Scientist: A glutamate on one of the target's strands meets both a tryptophan and arginines from our 75-residue minibinder. The target is a bacterial polymerase nucleotidyl transferase domain-containing protein.

Its sequence is: MEPVRTKAEVIERLQAQREQLRGLGVAQLGLFGSFVRDEAGPESDVDLLVDFQLGQKSLHTLVALGDFLEDLLGRKVELLTRPGLSPYIGPHILQSTENVLATAA

The binder starts as: DIVEFLLALREYAERELDELGITDPEKRRRIRRWYLRMRLADGGYHSYEDVVRRHPNLDKRGREEVRRFFEEIEQ

Predicted complex (target, then binder):
């Protein structure tokens, strides 16, 4: 797809694919970094904080999710898990993170 | 042994990337980074300093191996 340019475009595309993302093992997905701050440029990666469903954390799942997201968003992505946030940087990232998969059901 | 554990994680990631047919060096590096960070974080390791603090009996060579491991992840 055409590369996303704005926070709104990222959120819209991710929300439209909510069921597919859950099928790929995602429990929660958060947007952070330059896109959440509306500071993204032409070369910006999309930074995503992923929480996996129980038993779904694997290298295979990371590959499948990464491929899907890069095709969907037209940009390279960077994936990070919640335990992967350091004590020094993590609070700042969480403060700016926007959850893009609402638990509606 | 923490050094052996880290090297085994890296070796496992390389084998899985090979089995998945992923040959692009940049893609391999990014996925390897995601996976290794995820596995280390589950164990409470976010940095070289975390490992050294929790494993004070590492000798100089062991500490150098851990340092290179984290440097590789950040590339």
């Amino acid at each position: 797809m055409e590369p996303v340019r704005t926070k709104a475009e990222v959120i819209e595309r991710l929300q439209a694919q909510r069921e597919q993302l859950r099928g790929l093992g995602v429990a929660q997905l958060g947007l952070f970094g330059s896109f959440v701050r509306d500071e993204a440029g032409p070369e910006s990666d999309v930074d995503l904080l992923v929480d996996f469903q129980l038993g779904q954390k694997s290298l295979h799942t990371l590959v499948a999710l990464g491929d899907f997201l890069e095709d969907l968003l037209g940009r390279k992505v960077e994936l990070l898990t919640r335990p992967g946030l350091s004590p020094y940087i993590g609070p700042h990232i969480l403060q700016s993170t926007e959850n893009v998969l609402a638990t509606a059901a | 042994d923490i050094v052996e554990f880290l090297l085994a994680l890296r070796e496992y990631a390389e084998r899985e990337l090979d089995e998945l047919g992923i040959t692009d060096p940049e893609k391999r590096r990014r996925i390897r980074r995601w996976y290794l960070r995820m596995r280390l974080a589950d164990g409470g390791y976010h940095s070289y300093e975390d490992v050294v603090r929790r494993h004070p009996n590492l000798d100089k060579r062991g500490r150098e191996e851990v340092r290179r491991f984290f440097e590789e992840i950040e590339q």

Colleague: That is target Glu78, and nearby target Leu59, Leu62 and Val63 form a hydrophobic patch on a helix. Every structure and binding effect here is computed, not measured.

Scientist: Mutations are always in the binder, and each variant is compared with the parent sequence, the best so far. What about Ala41Phe, in helix 2?

Colleague: Ala41 rests against target Pro83, and predicted binding is about the same after the swap. The ring reaches target Leu80, but binder His46 loses its hydrogen bonds to the target backbone, so gains and losses may cancel.

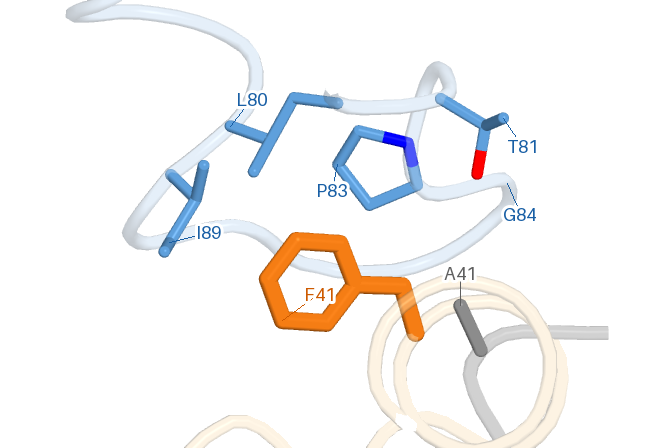
Ala41Phe near target Leu80 and Pro83, with the old side chain gray, the new one orange and target residues blue. Dashes in these pictures mark polar contacts in a single prediction; the discussion ignores those that don't recur across predictions.

Scientist: And next door, Asp42Leu?

Colleague: Asp42 forms a salt bridge with target Lys57. This mutation is predicted to impair binding. Leucine lies against target Pro83, which apparently cannot make up for the missing charge pair and the contacts lost by binder Met38 and His46.

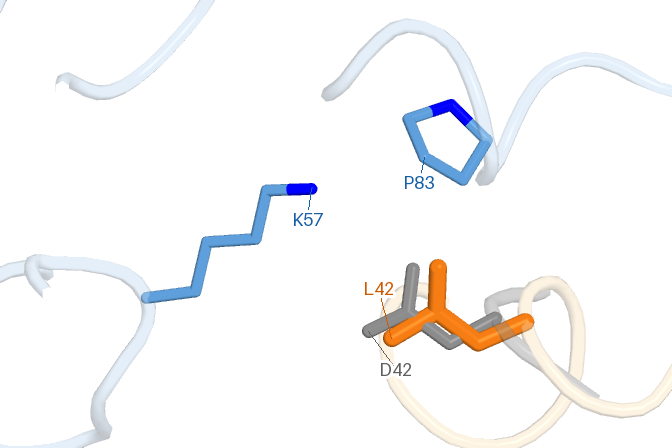
Asp42Leu with target Lys57 and Pro83.

Scientist: What does Met38Ala+Ala41Tyr+His46Tyr do?

Colleague: Met38, in helix 2, nestles among target Lys57, Leu62 and Thr81. Ala41 meets target Pro83, and His46, in a loop, hydrogen-bonds to the backbone of target Pro83 and Leu85. The combination is predicted to impair binding severely. No reliable bound structure emerges, so I cannot apportion the damage.

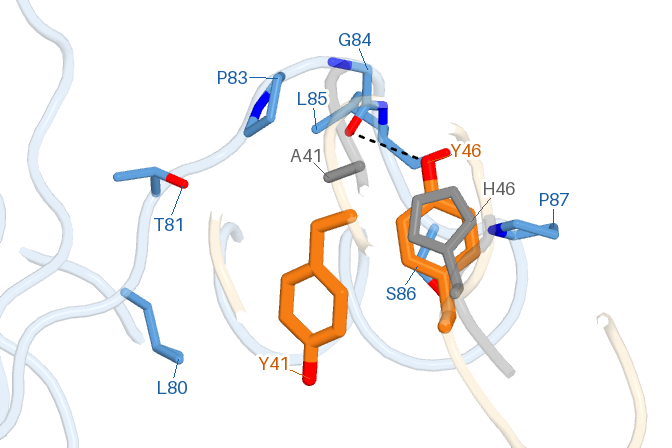
His46Tyr and Ala41Tyr beside the target stretch from Pro83 to Pro87.

Scientist: How about Leu17Tyr+Trp34Tyr+Arg37Val?

Colleague: Leu17, in helix 1, touches target Leu59. In helix 2, Trp34 lies across target Leu62, Gly66 and Val77 to Leu79, hydrogen-bonding to Glu78, while Arg37 grazes target Leu80. These mutations are predicted to impair binding greatly, leaving the new contacts uncertain. Tyrosine may be too small to replace tryptophan, though that change is not isolated.

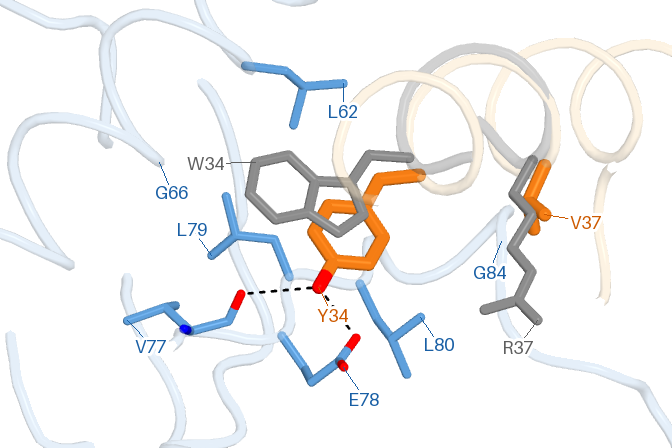
Trp34Tyr and Arg37Val with target Leu62, Glu78, Leu79 and Leu80.

Scientist: What happens with Arg30Asn?

Colleague: From helix 2, Arg30 pairs with target Glu70 and Glu78, leans on Lys76 and hydrogen-bonds to the Val77 backbone. Replacing it is predicted to impair binding sharply. Asparagine only brushes target Lys76, probably because it is too short and lacks the charge to engage those glutamates. Binder Arg37 picks up target Glu78 without making good the loss.

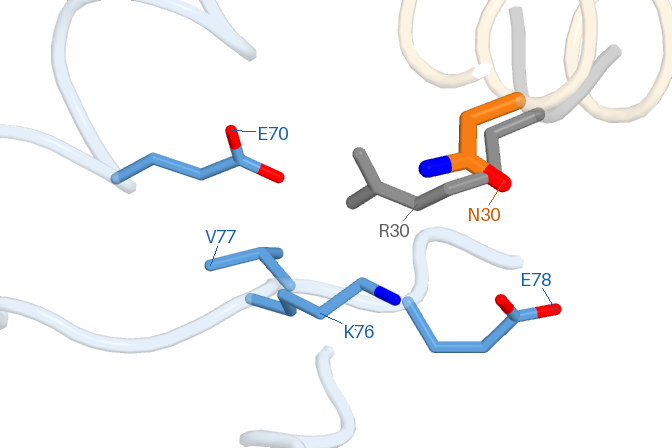
Arg30Asn among target Glu70, Lys76, Val77 and Glu78.

Scientist: And Ala41Glu, where the alanine touches target Pro83?

Colleague: Binding is predicted to be essentially unchanged. The glutamate just skims target Pro83 and Gly84, apparently finding no charged partner.

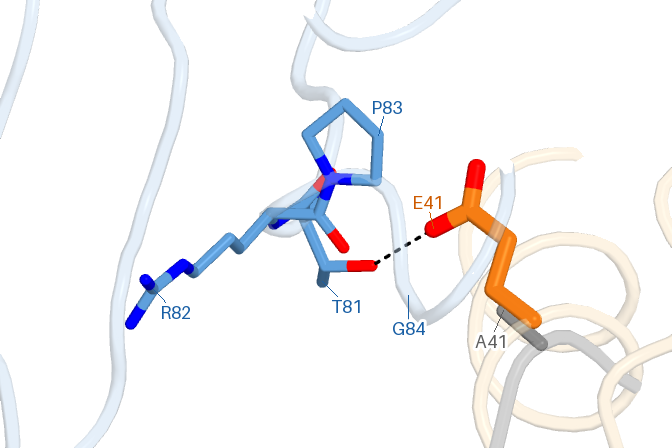
Ala41Glu near target Arg82, Pro83 and Gly84.

Scientist: What about Ala13Val+Ile22Met+Glu26Arg?

Colleague: Ala13, in helix 1, grazes target Leu59, loop residue Ile22 meets target Val63, and Glu26, in helix 2, pairs with target Lys76. Predicted binding holds level. Val13 and Met22 keep the same partners, while Arg26 switches to target Glu70, perhaps an even trade of salt bridges.

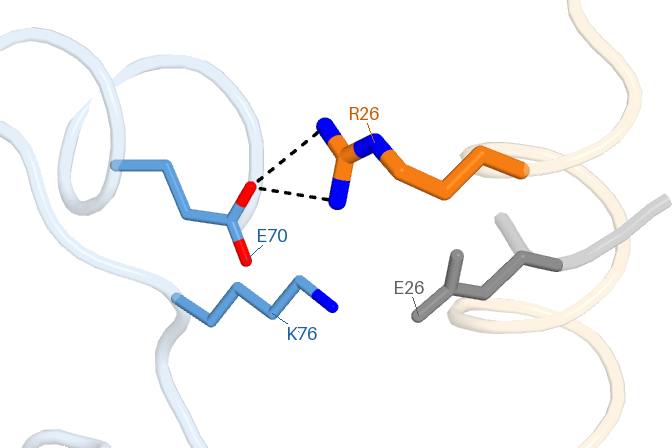
Glu26Arg with target Glu70 and Lys76.

Scientist: Glu26Gln removes the charge facing target Lys76. What follows?

Colleague: No real change in binding is predicted. Glutamine hydrogen-bonds to that lysine instead, suggesting the charge is dispensable.

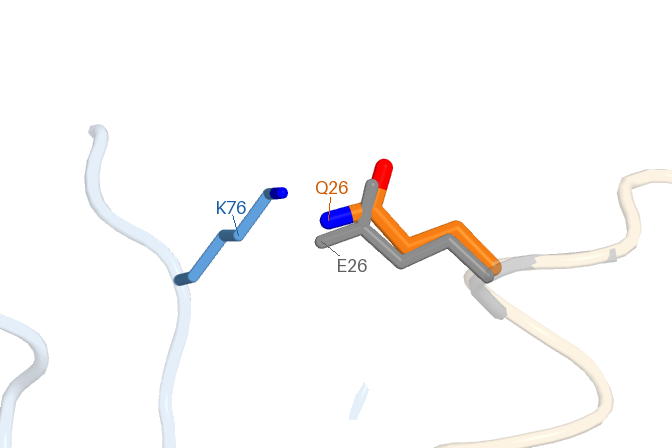
Glu26Gln beside target Lys76.

Scientist: And Ala41Gly, which removes the methyl group against target Pro83?

Colleague: It is predicted to improve binding, so this variant replaces the starting design as the parent sequence. Glycine makes only glancing contact with target Pro83 and Gly84, which doesn't explain the gain. Its flexibility might help the end of the helix settle.

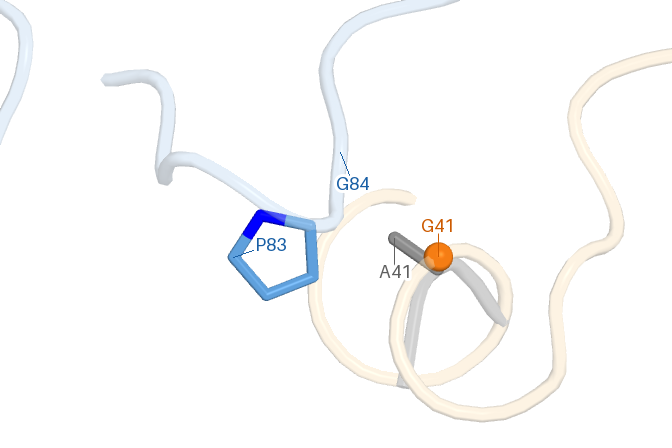
Ala41Gly next to target Pro83 and Gly84.

Scientist: How does Ile22Leu+Tyr35Arg+Asp42Tyr compare with that?

Colleague: Ile22 touches target Val63, Tyr35 in helix 2 covers target Ser58, Leu59 and Leu62, and Asp42 pairs with target Lys57. The set is predicted to impair binding heavily, with no trustworthy placement of the binder. A charge against the leucines and a missing salt bridge could both contribute.

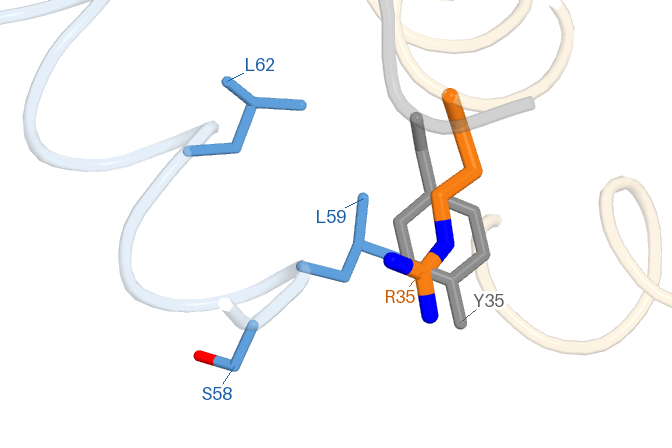
Tyr35Arg with target Ser58, Leu59 and Leu62.

Scientist: What of Lys27Arg+Arg30Gln+Tyr35Arg?

Colleague: Lys27, in helix 2, pairs with target Asp67, Arg30 in this parent sequence pairs with target Glu70, and Tyr35 covers the leucines. This too is predicted to impair binding greatly. The new contacts are unresolved. Losing Arg30 is a plausible cause, given Arg30Asn, but so is placing a charge at position 35.

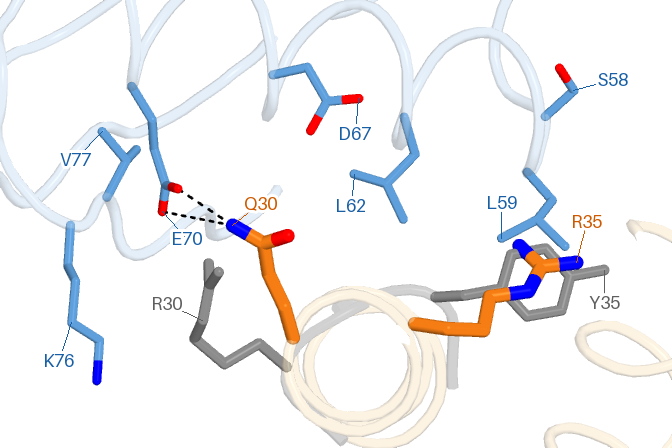
Tyr35Arg and Arg30Gln with target Leu59, Leu62, Asp67 and Glu70.

Scientist: And Glu49Asp, in helix 3?

Colleague: Glu49 has no lasting contact with the target. Predicted binding stays much the same, presumably because aspartate keeps the charge and is equally uninvolved.

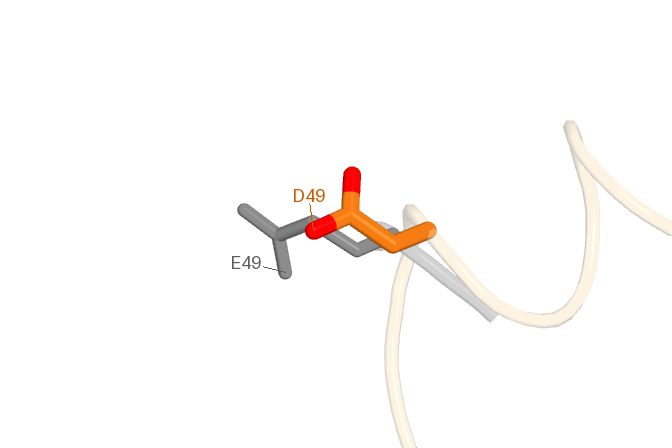
Glu49Asp, with no target residue near enough to draw.

Scientist: What does Glu26Arg do alone?

Colleague: It replaces the partner of target Lys76, and its predicted effect on binding is negligible. This time the arginine finds no stable partner, so the original salt bridge seems to contribute little.

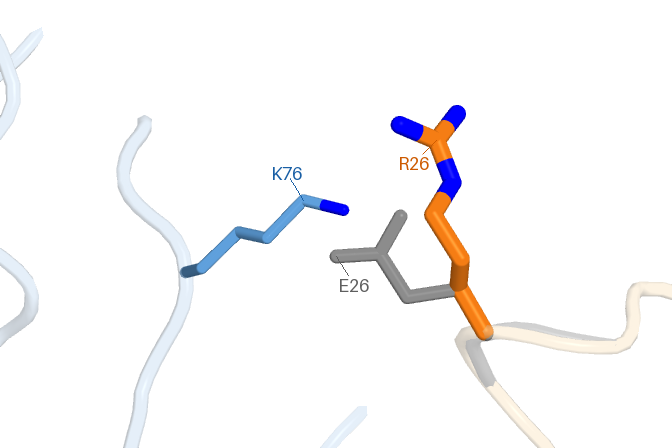
Glu26Arg near target Lys76.

Scientist: And Arg37Gln?

Colleague: Arg37 lightly brushes target Leu80 and Gly84. The prediction is for similar binding. Glutamine brushes the same residues, suggesting this peripheral position needs no charge.

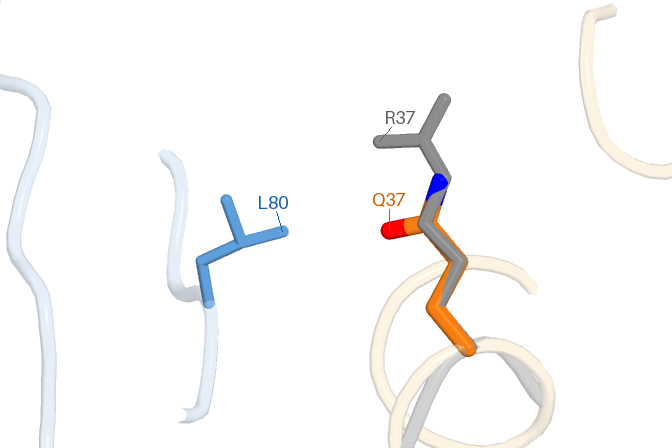
Arg37Gln beside target Leu80.

Scientist: How about Leu17Tyr+Arg30Tyr+Gly41Asn?

Colleague: Leu17 meets target Leu59, Arg30 pairs with target Glu70, and Gly41 skims target Pro83 and Gly84. Together the mutations are predicted to impair binding severely, and no dependable complex results. Tyrosine cannot supply the arginine's charge, which may matter, although the other changes could share the responsibility.

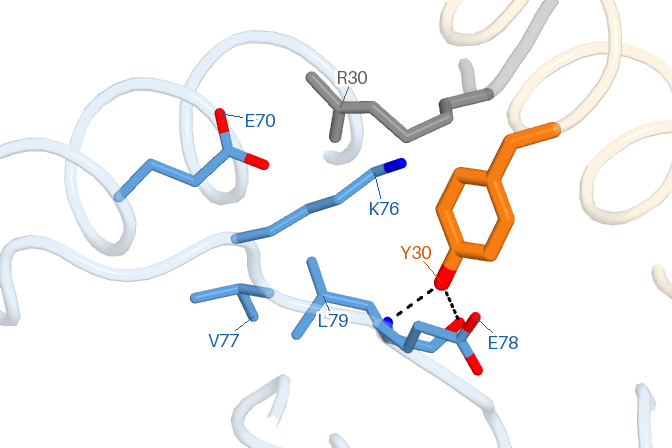
Arg30Tyr with target Glu70 and Lys76 to Leu79.

Scientist: And Glu11Asp+Leu20Met+Glu26Asn?

Colleague: In helix 1, Glu11 has no regular target partner, and Leu20 sits against target His60 and Val63. Glu26 pairs with target Lys76. This variant is predicted to improve binding and becomes the parent sequence. Met20 keeps the leucine's contacts and adds target Leu59, which binder Leu17 and Ile31 let go. Neither Asp11 nor Asn26 engages the target consistently. Flexible methionine may fit the patch better, but no variant separates the three mutations.

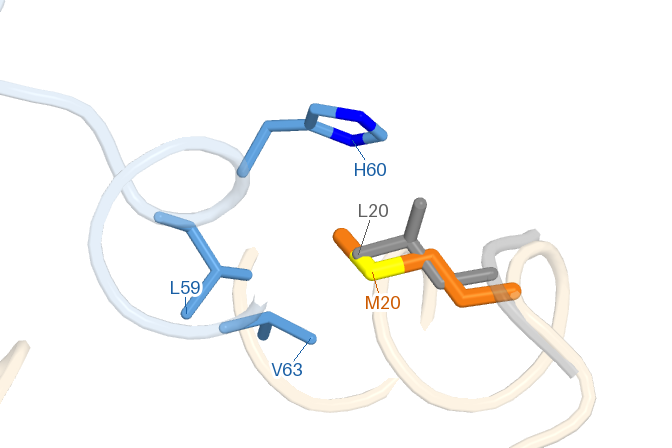
Leu20Met with target Leu59, His60 and Val63.

Scientist: Which design comes out best overall?

Colleague: The one carrying Glu11Asp+Leu20Met+Glu26Asn+Ala41Gly, which is predicted to improve binding over the start and has a confidently modelled interface.

Its sequence is: DIVEFLLALRDYAERELDEMGITDPNKRRRIRRWYLRMRLGDGGYHSYEDVVRRHPNLDKRGREEVRRFFEEIEQ

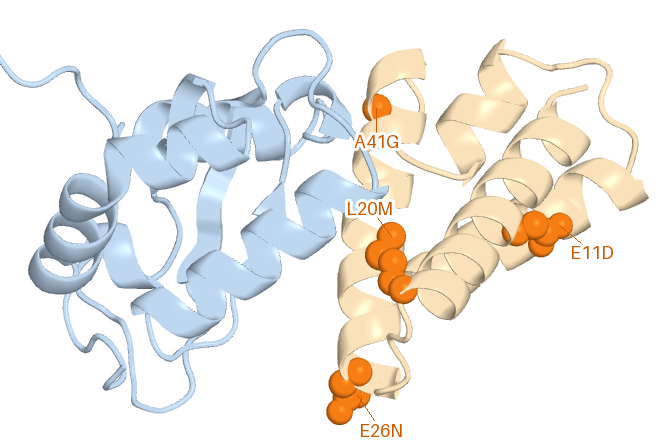
The final complex, with the target pale blue, the binder pale orange and side chains that differ from the start as orange spheres.

Scientist: So what does this target want from a binder?

Colleague: The predictions favor a hydrophobic center edged with complementary charges, mostly supplied by helix 2. Arginine at binder position 30, facing target Glu70, and aspartate at 42, facing target Lys57, have the clearest support, from single mutations. Binder Lys27 and Arg33 add positive charges opposite target Asp67 and Glu78.

In the center, the favored design lays the large ring of Trp34 on the target strand around Glu78. It covers the target's Leu59, Leu62 and Val63 patch with Met20, Ile22, Ile31, Tyr35 and Met38, while binder His46 hydrogen-bonds to the target backbone. Support for keeping Trp34, Tyr35, Met38 and His46 comes only from their contacts and from combined mutations.

Glycine is favored at binder position 41, while 26, 37 and 49 tolerate the single changes tried. The predictions argue against giving up the salt bridges at 30 and 42, and against combinations that shrink the central side chains or put a charge on the hydrophobic patch.